# Side-chain replacements in a minibinder for a DUF3892 protein

The binder covers a surface of the DUF3892 domain-containing protein from Clostridiaceae where strands meet a helix, and where exposed isoleucines lie beside polar and acidic side chains. All structures here are computer-generated, and the effects on binding are predictions drawn from them, not measurements.

Target sequence: MKSLKIEKLIKDGEKNIIGYELNTGSIIDNEQAVYMIKKGELSGVRIVCDEKGKEKIEGRDFNLENLPEVK

Starting binder, 91 residues: SKRRVRRELRRLLRKLRKAARKGYGKKRILRDGERFTRRVDKKASKELSEKTAEFYYDEGKKRTKNLKELIEYLMRKARRYARVRRRAVSN

This is the structural model for those sequences.
């Protein structure tokens, strides 16, 4: 069985996260990542809302921001 | 390569413009999106590529009123997806 997990971050030139590389090597963008988390298709992450109600991805037991960046 | 991603994007955009002109239905649009996704992301399974195309199509249907607007939405999302993919590949 293959659980999909976020392994690396893809950032733009301003260091904003714009997408993710999965453990399979596949690439998804932020919108798809949120959708997949809500559908239970990504393990180890959750959706949290900020004070404005904007949805953000958070690691359940790790700091997502510490993942390596795809260079 | 980044050049390959740009080439595949242009191919998808051409097919999407044709879909707007000819009034193609959901099935053909999803097929073209799945093929694009798989060609720019060779690590994506066929299942993930299909789900990716379905996600953007369904989101576009919720946010747009007609085929022309849907196609413009899909073209915008394809460009963004290609940009993310190009950032992930070496030159």
């Amino acid at each position: 069985m293959k659980s999909l997990k976020i392994e690396k971050l893809i950032k733009d030139g301003e260091k904003n996260i714009i997408g993710y590389e999965l453990n399979t090597g596949s690439i998804i963008d932020n919108e798809q990542a949120v959708y997949m988390i809500k559908k239970g298709e990504l393990s180890g992450v959750r959706i949290v809302c900020d004070e404005k109600g904007k949805e953000k991805i958070e690691g359940r037991d790790f700091n997502l921001e510490n993942l390596p960046e795809v260079k | 390569s980044k050049r390959r991603v740009r080439r595949e994007l242009r191919r998808l955009l051409r097919k999407l413009r044709k879909a707007a002109r000819k009034g193609y239905g959901k099935k053909r649009i999803l097929r073209d999106g799945e093929r694009f996704t798989r060609r720019v992301d060779k690590k994506a399974s066929k299942e993930l590529s299909e789900k990716t195309a379905e996600f953007y199509y369904d989101e576009g249907k919720k946010r747009t009123k007609n085929l022309k607007e849907l196609i413009e939405y899909l073209m915008r999302k394809a460009r963004r997806y290609a940009r993310v993919r190009r950032r992930a590949v070496s030159n």

Each candidate carries replacements in the incumbent, the best binder so far, and is compared with it. Replacements are carried forward only when a candidate becomes the incumbent.

## p.Leu48Glu

With p.Leu48Glu, the binder is predicted to bind far more weakly. Leu48, in its third helix, rests against target Met36, whereas the glutamate variant cannot be placed reliably. A carboxylate is probably a poor partner for nonpolar methionine.

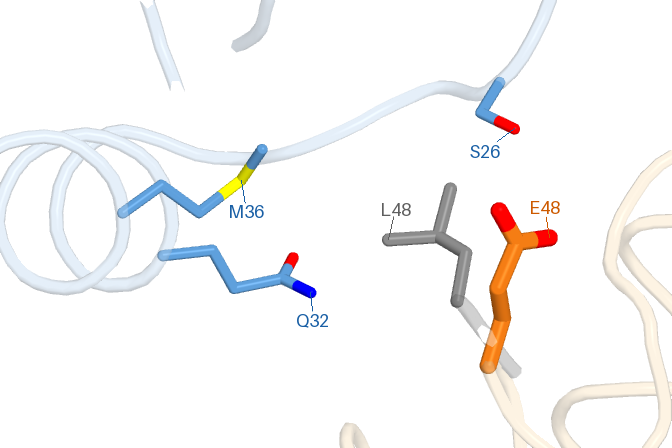
The p.Leu48Glu site with target Ser26, Gln32 and Met36; close-ups show old side chains in gray, new ones in orange and target residues in blue. Here and below, any dashes link polar atoms that lie close in one sampled model; the text goes by what most predictions agree on, which may be fewer bonds.

## p.Arg80Asn

The replacement p.Arg80Asn leaves the modelled interaction about as strong as before. In the binder's fourth helix, a salt bridge to target Glu31 gives way to a hydrogen bond to target Asp29, apparently an even exchange. The incumbent stands.

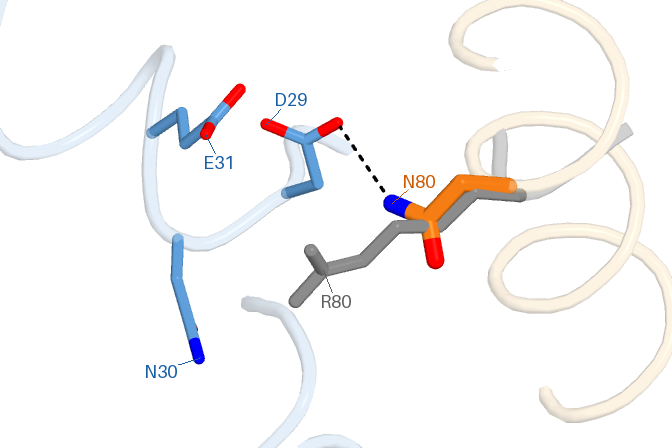
The p.Arg80Asn site with target Asp29, Asn30 and Glu31.

## p.Phe55Arg

The modelled interaction gets much weaker with p.Phe55Arg. The ring of Phe55, in the third helix, lies against Glu31, Gln32 and Tyr35 of the target helix; with arginine, no dependable arrangement emerges. Despite the nearby acid, this site seems to suit a flat, nonpolar face better than a positive charge.

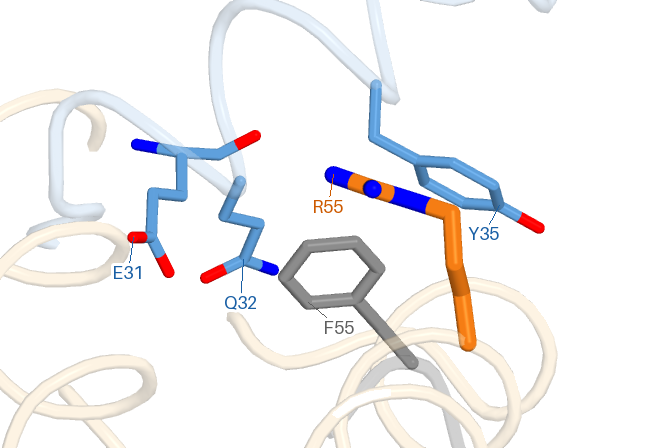
The p.Phe55Arg variant, overlaid on the earlier pose, with target Glu31, Gln32 and Tyr35.

## p.Arg85Ala

The p.Arg85Ala candidate is predicted to bind more tightly and becomes the incumbent. Arg85, in the fourth helix, leans on target Ile27. Alanine only grazes that residue, while the binder's loop residue Asp41 gains packing against it. Removing a long, charged side chain may let the binder settle around the isoleucine.

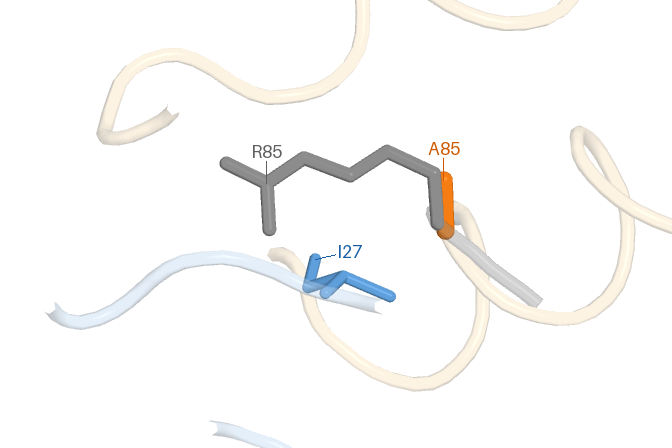
The p.Arg85Ala site with target Ile27.

## p.Tyr56Phe, p.Arg80Gln and p.Ala88Arg

Together, p.Tyr56Phe, p.Arg80Gln and p.Ala88Arg make the modelled interaction far weaker. In the third helix, Phe56 still touches target Asp29 but lacks tyrosine's hydrogen bond to it. Gln80 loses the salt bridge to target Glu31.

In the fourth helix, Ala88 fits against target Ile10 and Ile27. Arginine keeps the Ile27 contact, reaches target Val70, forms a salt bridge with target Glu21 and hydrogen-bonds to the backbone of target Gly25. These gains do not rescue the candidate, and no single replacement can be blamed.

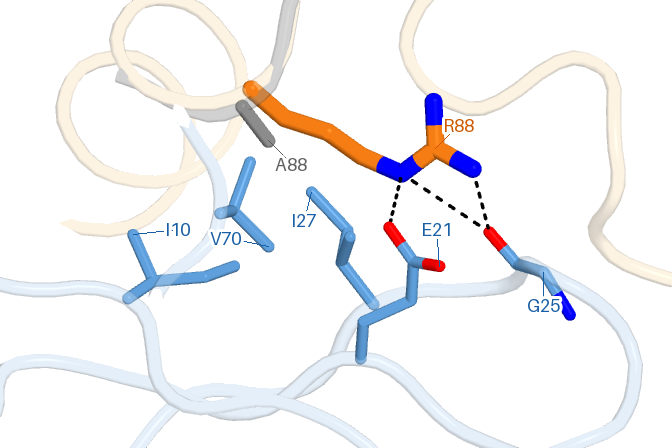
The p.Ala88Arg site with target Ile10, Glu21, Gly25, Ile27 and Val70.

## p.Tyr56His

On its own, p.Tyr56His is predicted to make binding much weaker. Tyrosine hydrogen-bonds to target Asp29, but the histidine variant finds no convincing position on the target. Histidine is also aromatic and can donate a hydrogen bond, so its shorter reach may be the difficulty.

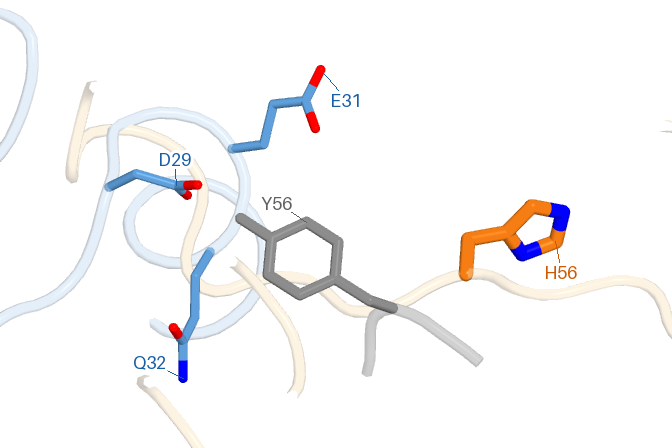
The p.Tyr56His variant, overlaid on the earlier pose, with target Asp29, Glu31 and Gln32.

## p.Thr52Ala and p.Arg86Leu

The modelled interaction gets stronger with p.Thr52Ala and p.Arg86Leu, and both are carried forward. Thr52, in the third helix, touches and hydrogen-bonds to target Gln32, which alanine merely brushes. Position 86, in the fourth helix, makes no lasting contact either way.

Elsewhere, binder Asp41 gains a hydrogen bond to target Ser26 and binder Tyr81 settles against target Ile27, while the binder's Lys43 and Phe55 lose contacts with target Ser26 and Gln32, respectively. A shift in seating may explain the gain, but neither replacement is tested alone.

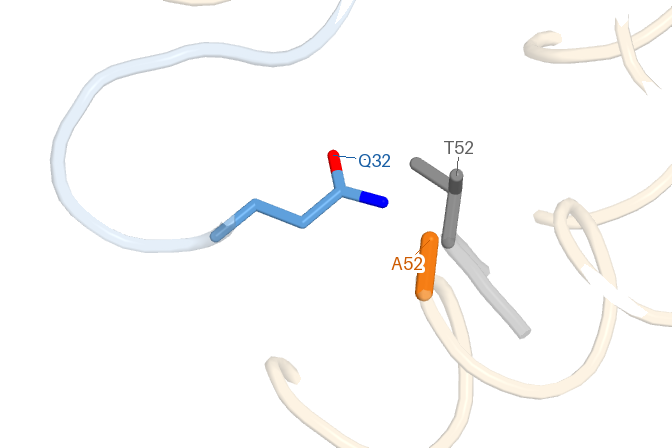
The p.Thr52Ala site with target Gln32.

## p.Glu8Asn, p.Ala20Glu and p.Leu70Phe

Combining p.Glu8Asn, p.Ala20Glu and p.Leu70Phe makes little difference to predicted binding, and they are not retained. Positions 8 and 20 lie in the binder's first helix and position 70 in its fourth; none engages the target before or after.

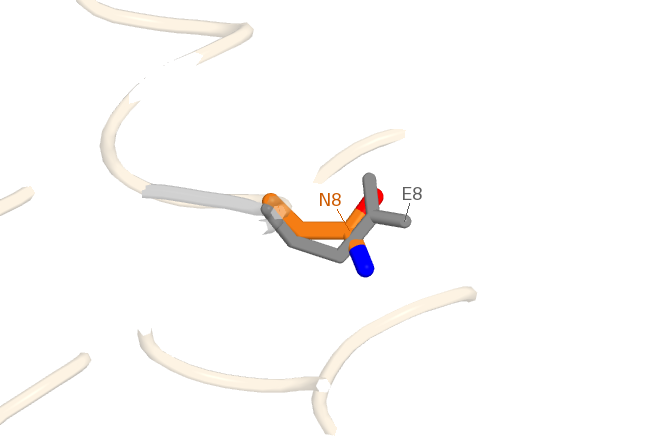
The p.Glu8Asn site, with no target residue close enough to draw.

## p.Leu48Glu

Introduced into the present incumbent, p.Leu48Glu is predicted to bind more weakly. This time the complex can be placed: glutamate gives up leucine's contact with target Met36 and only skims target Leu4, Thr24 and Ser26. Both backgrounds thus suggest that a nonpolar side chain belongs here.

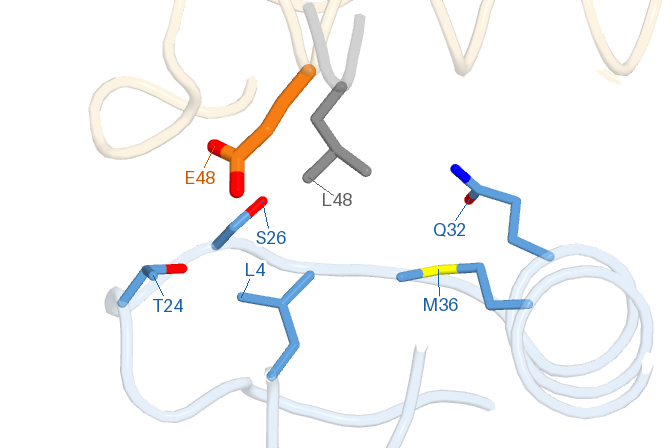
The p.Leu48Glu site with target Leu4, Thr24, Ser26, Gln32 and Met36.

## p.Tyr81Phe

The modelled interaction is essentially unchanged by p.Tyr81Phe, so the incumbent stays. This fourth-helix residue loses its hydrogen bond to the backbone of target Ile27, but the ring still lies against the isoleucine. The hydroxyl appears dispensable.

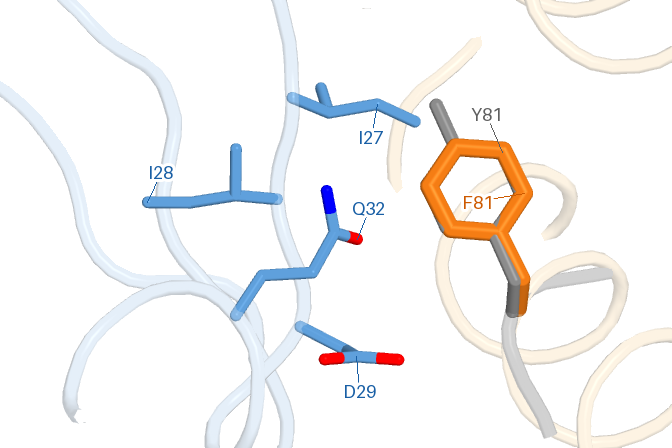
The p.Tyr81Phe site with target Ile27, Ile28, Asp29 and Gln32.

## p.Ala44Thr, p.Arg80Gln and p.Tyr81Phe

A candidate bearing p.Ala44Thr, p.Arg80Gln and p.Tyr81Phe is predicted to bind more tightly and takes over as incumbent. Loop position 44 just grazes target Ser26 with either side chain, and Phe81 again keeps only the packing against target Ile27. Arg80 has by now lost its hold on the target, whereas Gln80 hydrogen-bonds to target Asp29 and Glu31. Binder Tyr56 also gains contact with target Glu31.

Since p.Tyr81Phe alone is neutral, the glutamine's bonds are a plausible explanation. Its effect is not isolated, however, and it makes no such bonds alongside p.Tyr56Phe and p.Ala88Arg.

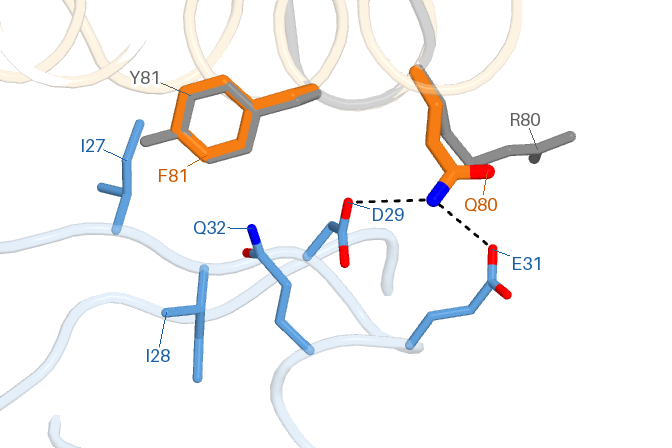
The p.Tyr81Phe and p.Arg80Gln sites with target Ile27, Ile28, Asp29, Glu31 and Gln32.

## p.Asp41Ile and p.Leu48Val

With p.Asp41Ile and p.Leu48Val, the modelled interaction gets much weaker. Asp41 hydrogen-bonds to target Ser26 and the backbone of target Ile27; isoleucine, having no polar group, keeps only nonpolar contact with Ile27. The shorter Val48 leaves target Met36 and meets Ser26 instead. Either loss could matter.

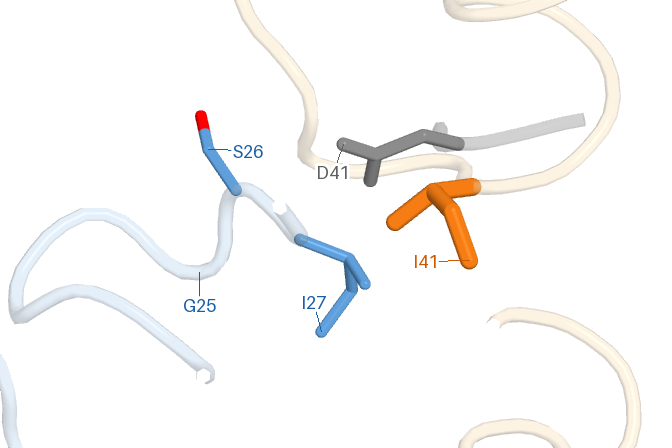
The p.Asp41Ile site with target Gly25, Ser26 and Ile27.

## p.Lys43Ser, p.Tyr56Gln and p.Arg87Gln

The combination of p.Lys43Ser, p.Tyr56Gln and p.Arg87Gln is predicted to bind far more weakly. In the incumbent, loop residue Lys43 touches target Gly25, Tyr56 engages target Asp29, Glu31 and Gln32, and Arg87, in the fourth helix, lies across target Ile10 and Asp12. All three side chains get smaller, but without a reliable model of the complex their effects cannot be separated.

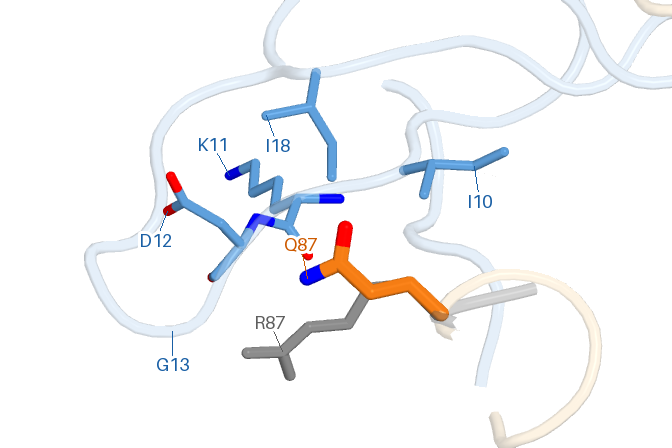
The p.Arg87Gln site, overlaid on the earlier pose, with target Ile10, Lys11, Asp12, Gly13 and Ile18.

## p.Phe81Leu, p.Ala85Val and p.Arg87Leu

Predicted binding weakens with p.Phe81Leu, p.Ala85Val and p.Arg87Leu. Leu81 loses the ring's contact with target Ile27 and only brushes target Asp29, while Val85, like alanine, scarcely reaches Ile27. Leu87 stays against target Asp12 but trades target Ile10 for Ile18. Poorer coverage of Ile27 is one possible cause.

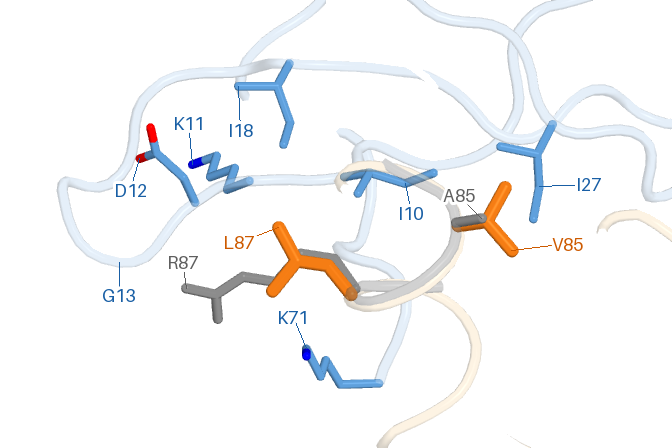
The p.Arg87Leu and p.Ala85Val sites with target Ile10, Lys11, Asp12, Gly13, Ile18, Ile27 and Lys71.

## p.Tyr56Gln

By itself, p.Tyr56Gln makes the modelled interaction far weaker. The binder can no longer be positioned with confidence, so this replacement could suffice to explain the earlier triple that contains it. Glutamine can hydrogen-bond, but probably cannot both reach target Asp29 and cover target Glu31 and Gln32 as tyrosine does.

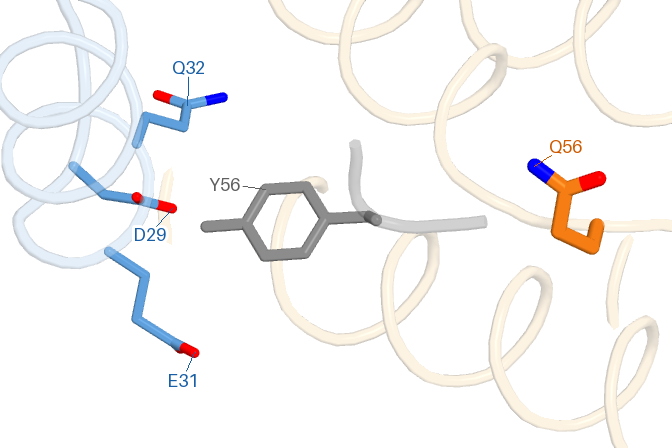
The p.Tyr56Gln variant, overlaid on the earlier pose, with target Asp29, Glu31 and Gln32.

## p.Lys43Arg, p.Leu48Met and p.Ala88Glu

The candidate with p.Lys43Arg, p.Leu48Met and p.Ala88Glu is predicted to bind more weakly. Arg43 and Met48 preserve the contacts with target Gly25 and Met36, respectively. Glu88 keeps alanine's contact with target Ile27 and adds target Val70, but brings its negative charge close to target Glu21. Repulsion is a likely contributor, although the opposite charge also appears in a weaker modelled complex.

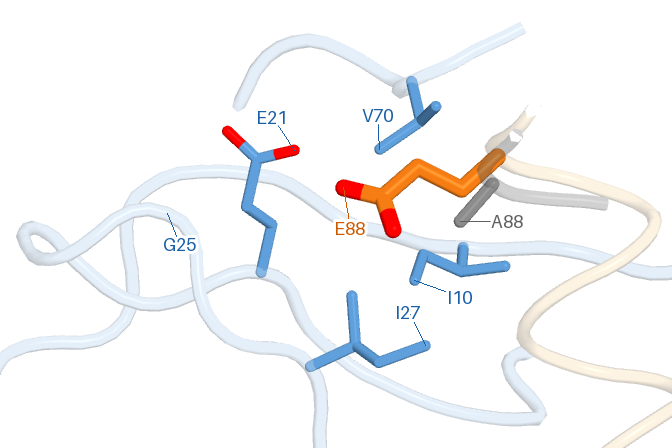
The p.Ala88Glu site with target Ile10, Glu21, Gly25, Ile27 and Val70.

## p.Tyr56Arg

With p.Tyr56Arg, the binder is predicted to bind much more weakly. Arginine could in principle pair with target Asp29 or Glu31, both of which tyrosine contacts, yet no trustworthy complex results. As with histidine and glutamine, hydrogen-bonding ability seems insufficient without tyrosine's shape.

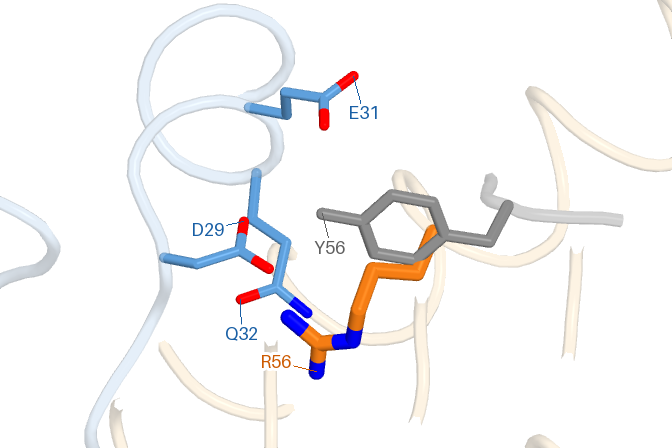
The p.Tyr56Arg variant, overlaid on the earlier pose, with target Asp29, Glu31 and Gln32.

## p.Asp41Ser, p.Arg83Phe and p.Ala85Glu

The modelled interaction gets far weaker under p.Asp41Ser, p.Arg83Phe and p.Ala85Glu. Ser41 loses aspartate's hydrogen bonds to target Ser26 and Ile27. In the fourth helix, Phe83 exchanges a salt bridge to target Asp12 for contact with target Ile18, and Glu85 puts a charged side chain back against target Ile27. Each could contribute.

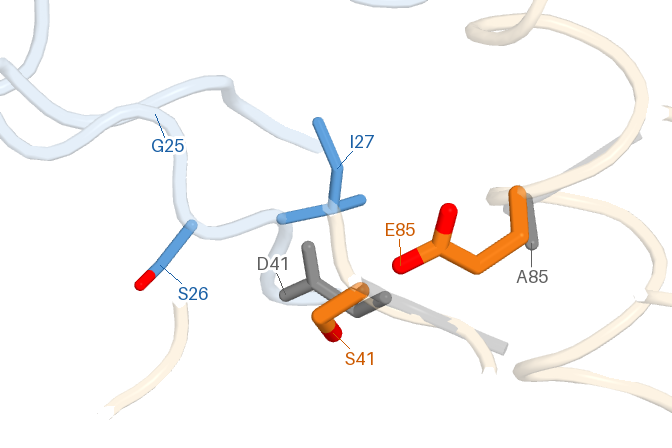
The p.Asp41Ser and p.Ala85Glu sites with target Gly25, Ser26 and Ile27.

## The resulting design

The best design carries p.Ala44Thr, p.Thr52Ala, p.Arg80Gln, p.Tyr81Phe, p.Arg85Ala and p.Arg86Leu. It is predicted to bind far more tightly than the starting binder, and its interface is modelled with confidence.

Final sequence: SKRRVRRELRRLLRKLRKAARKGYGKKRILRDGERFTRRVDKKTSKELSEKAAEFYYDEGKKRTKNLKELIEYLMRKARQFARVALRAVSN

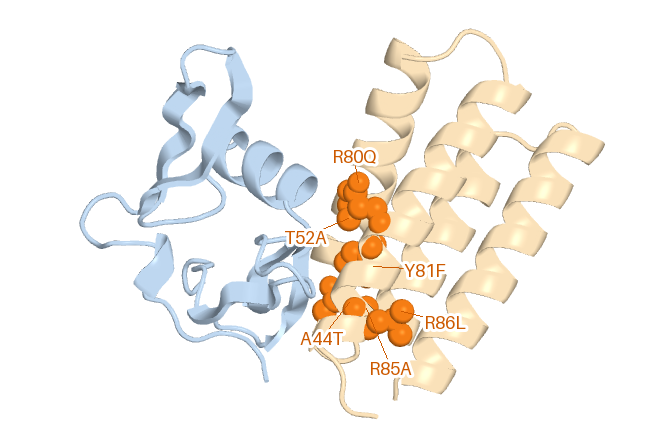
The final complex, with the target pale blue, the binder pale orange and side chains that differ from the start as orange spheres.

## What this target asks of a binder

Against the target helix and adjoining Asp29, the predictions favor tyrosine at binder position 56, phenylalanine at 55 and leucine at 48. These have the clearest support, from single replacements. Around target Ile27, they favor an aromatic ring at binder position 81 and alanine at 85. Aspartate at 41, bonding to the target strand, alanine at 88 and glutamine at 80, facing target Asp29 and Glu31, are supported only by combined replacements.

The final model also pairs binder Lys51, Lys77 and Arg83 with target Glu41, Glu31 and Asp12, respectively, and sets binder Val84 against target Ile10 and Ile18, though none is tested alone.

The predictions disfavor glutamate at binder position 48, arginine at 55 and every tested substitute for Tyr56, and, less certainly, long charged side chains at 85 and 88. Although this surface is acidic, the models favor close-fitting side chains and well-placed hydrogen bonds over added positive charge.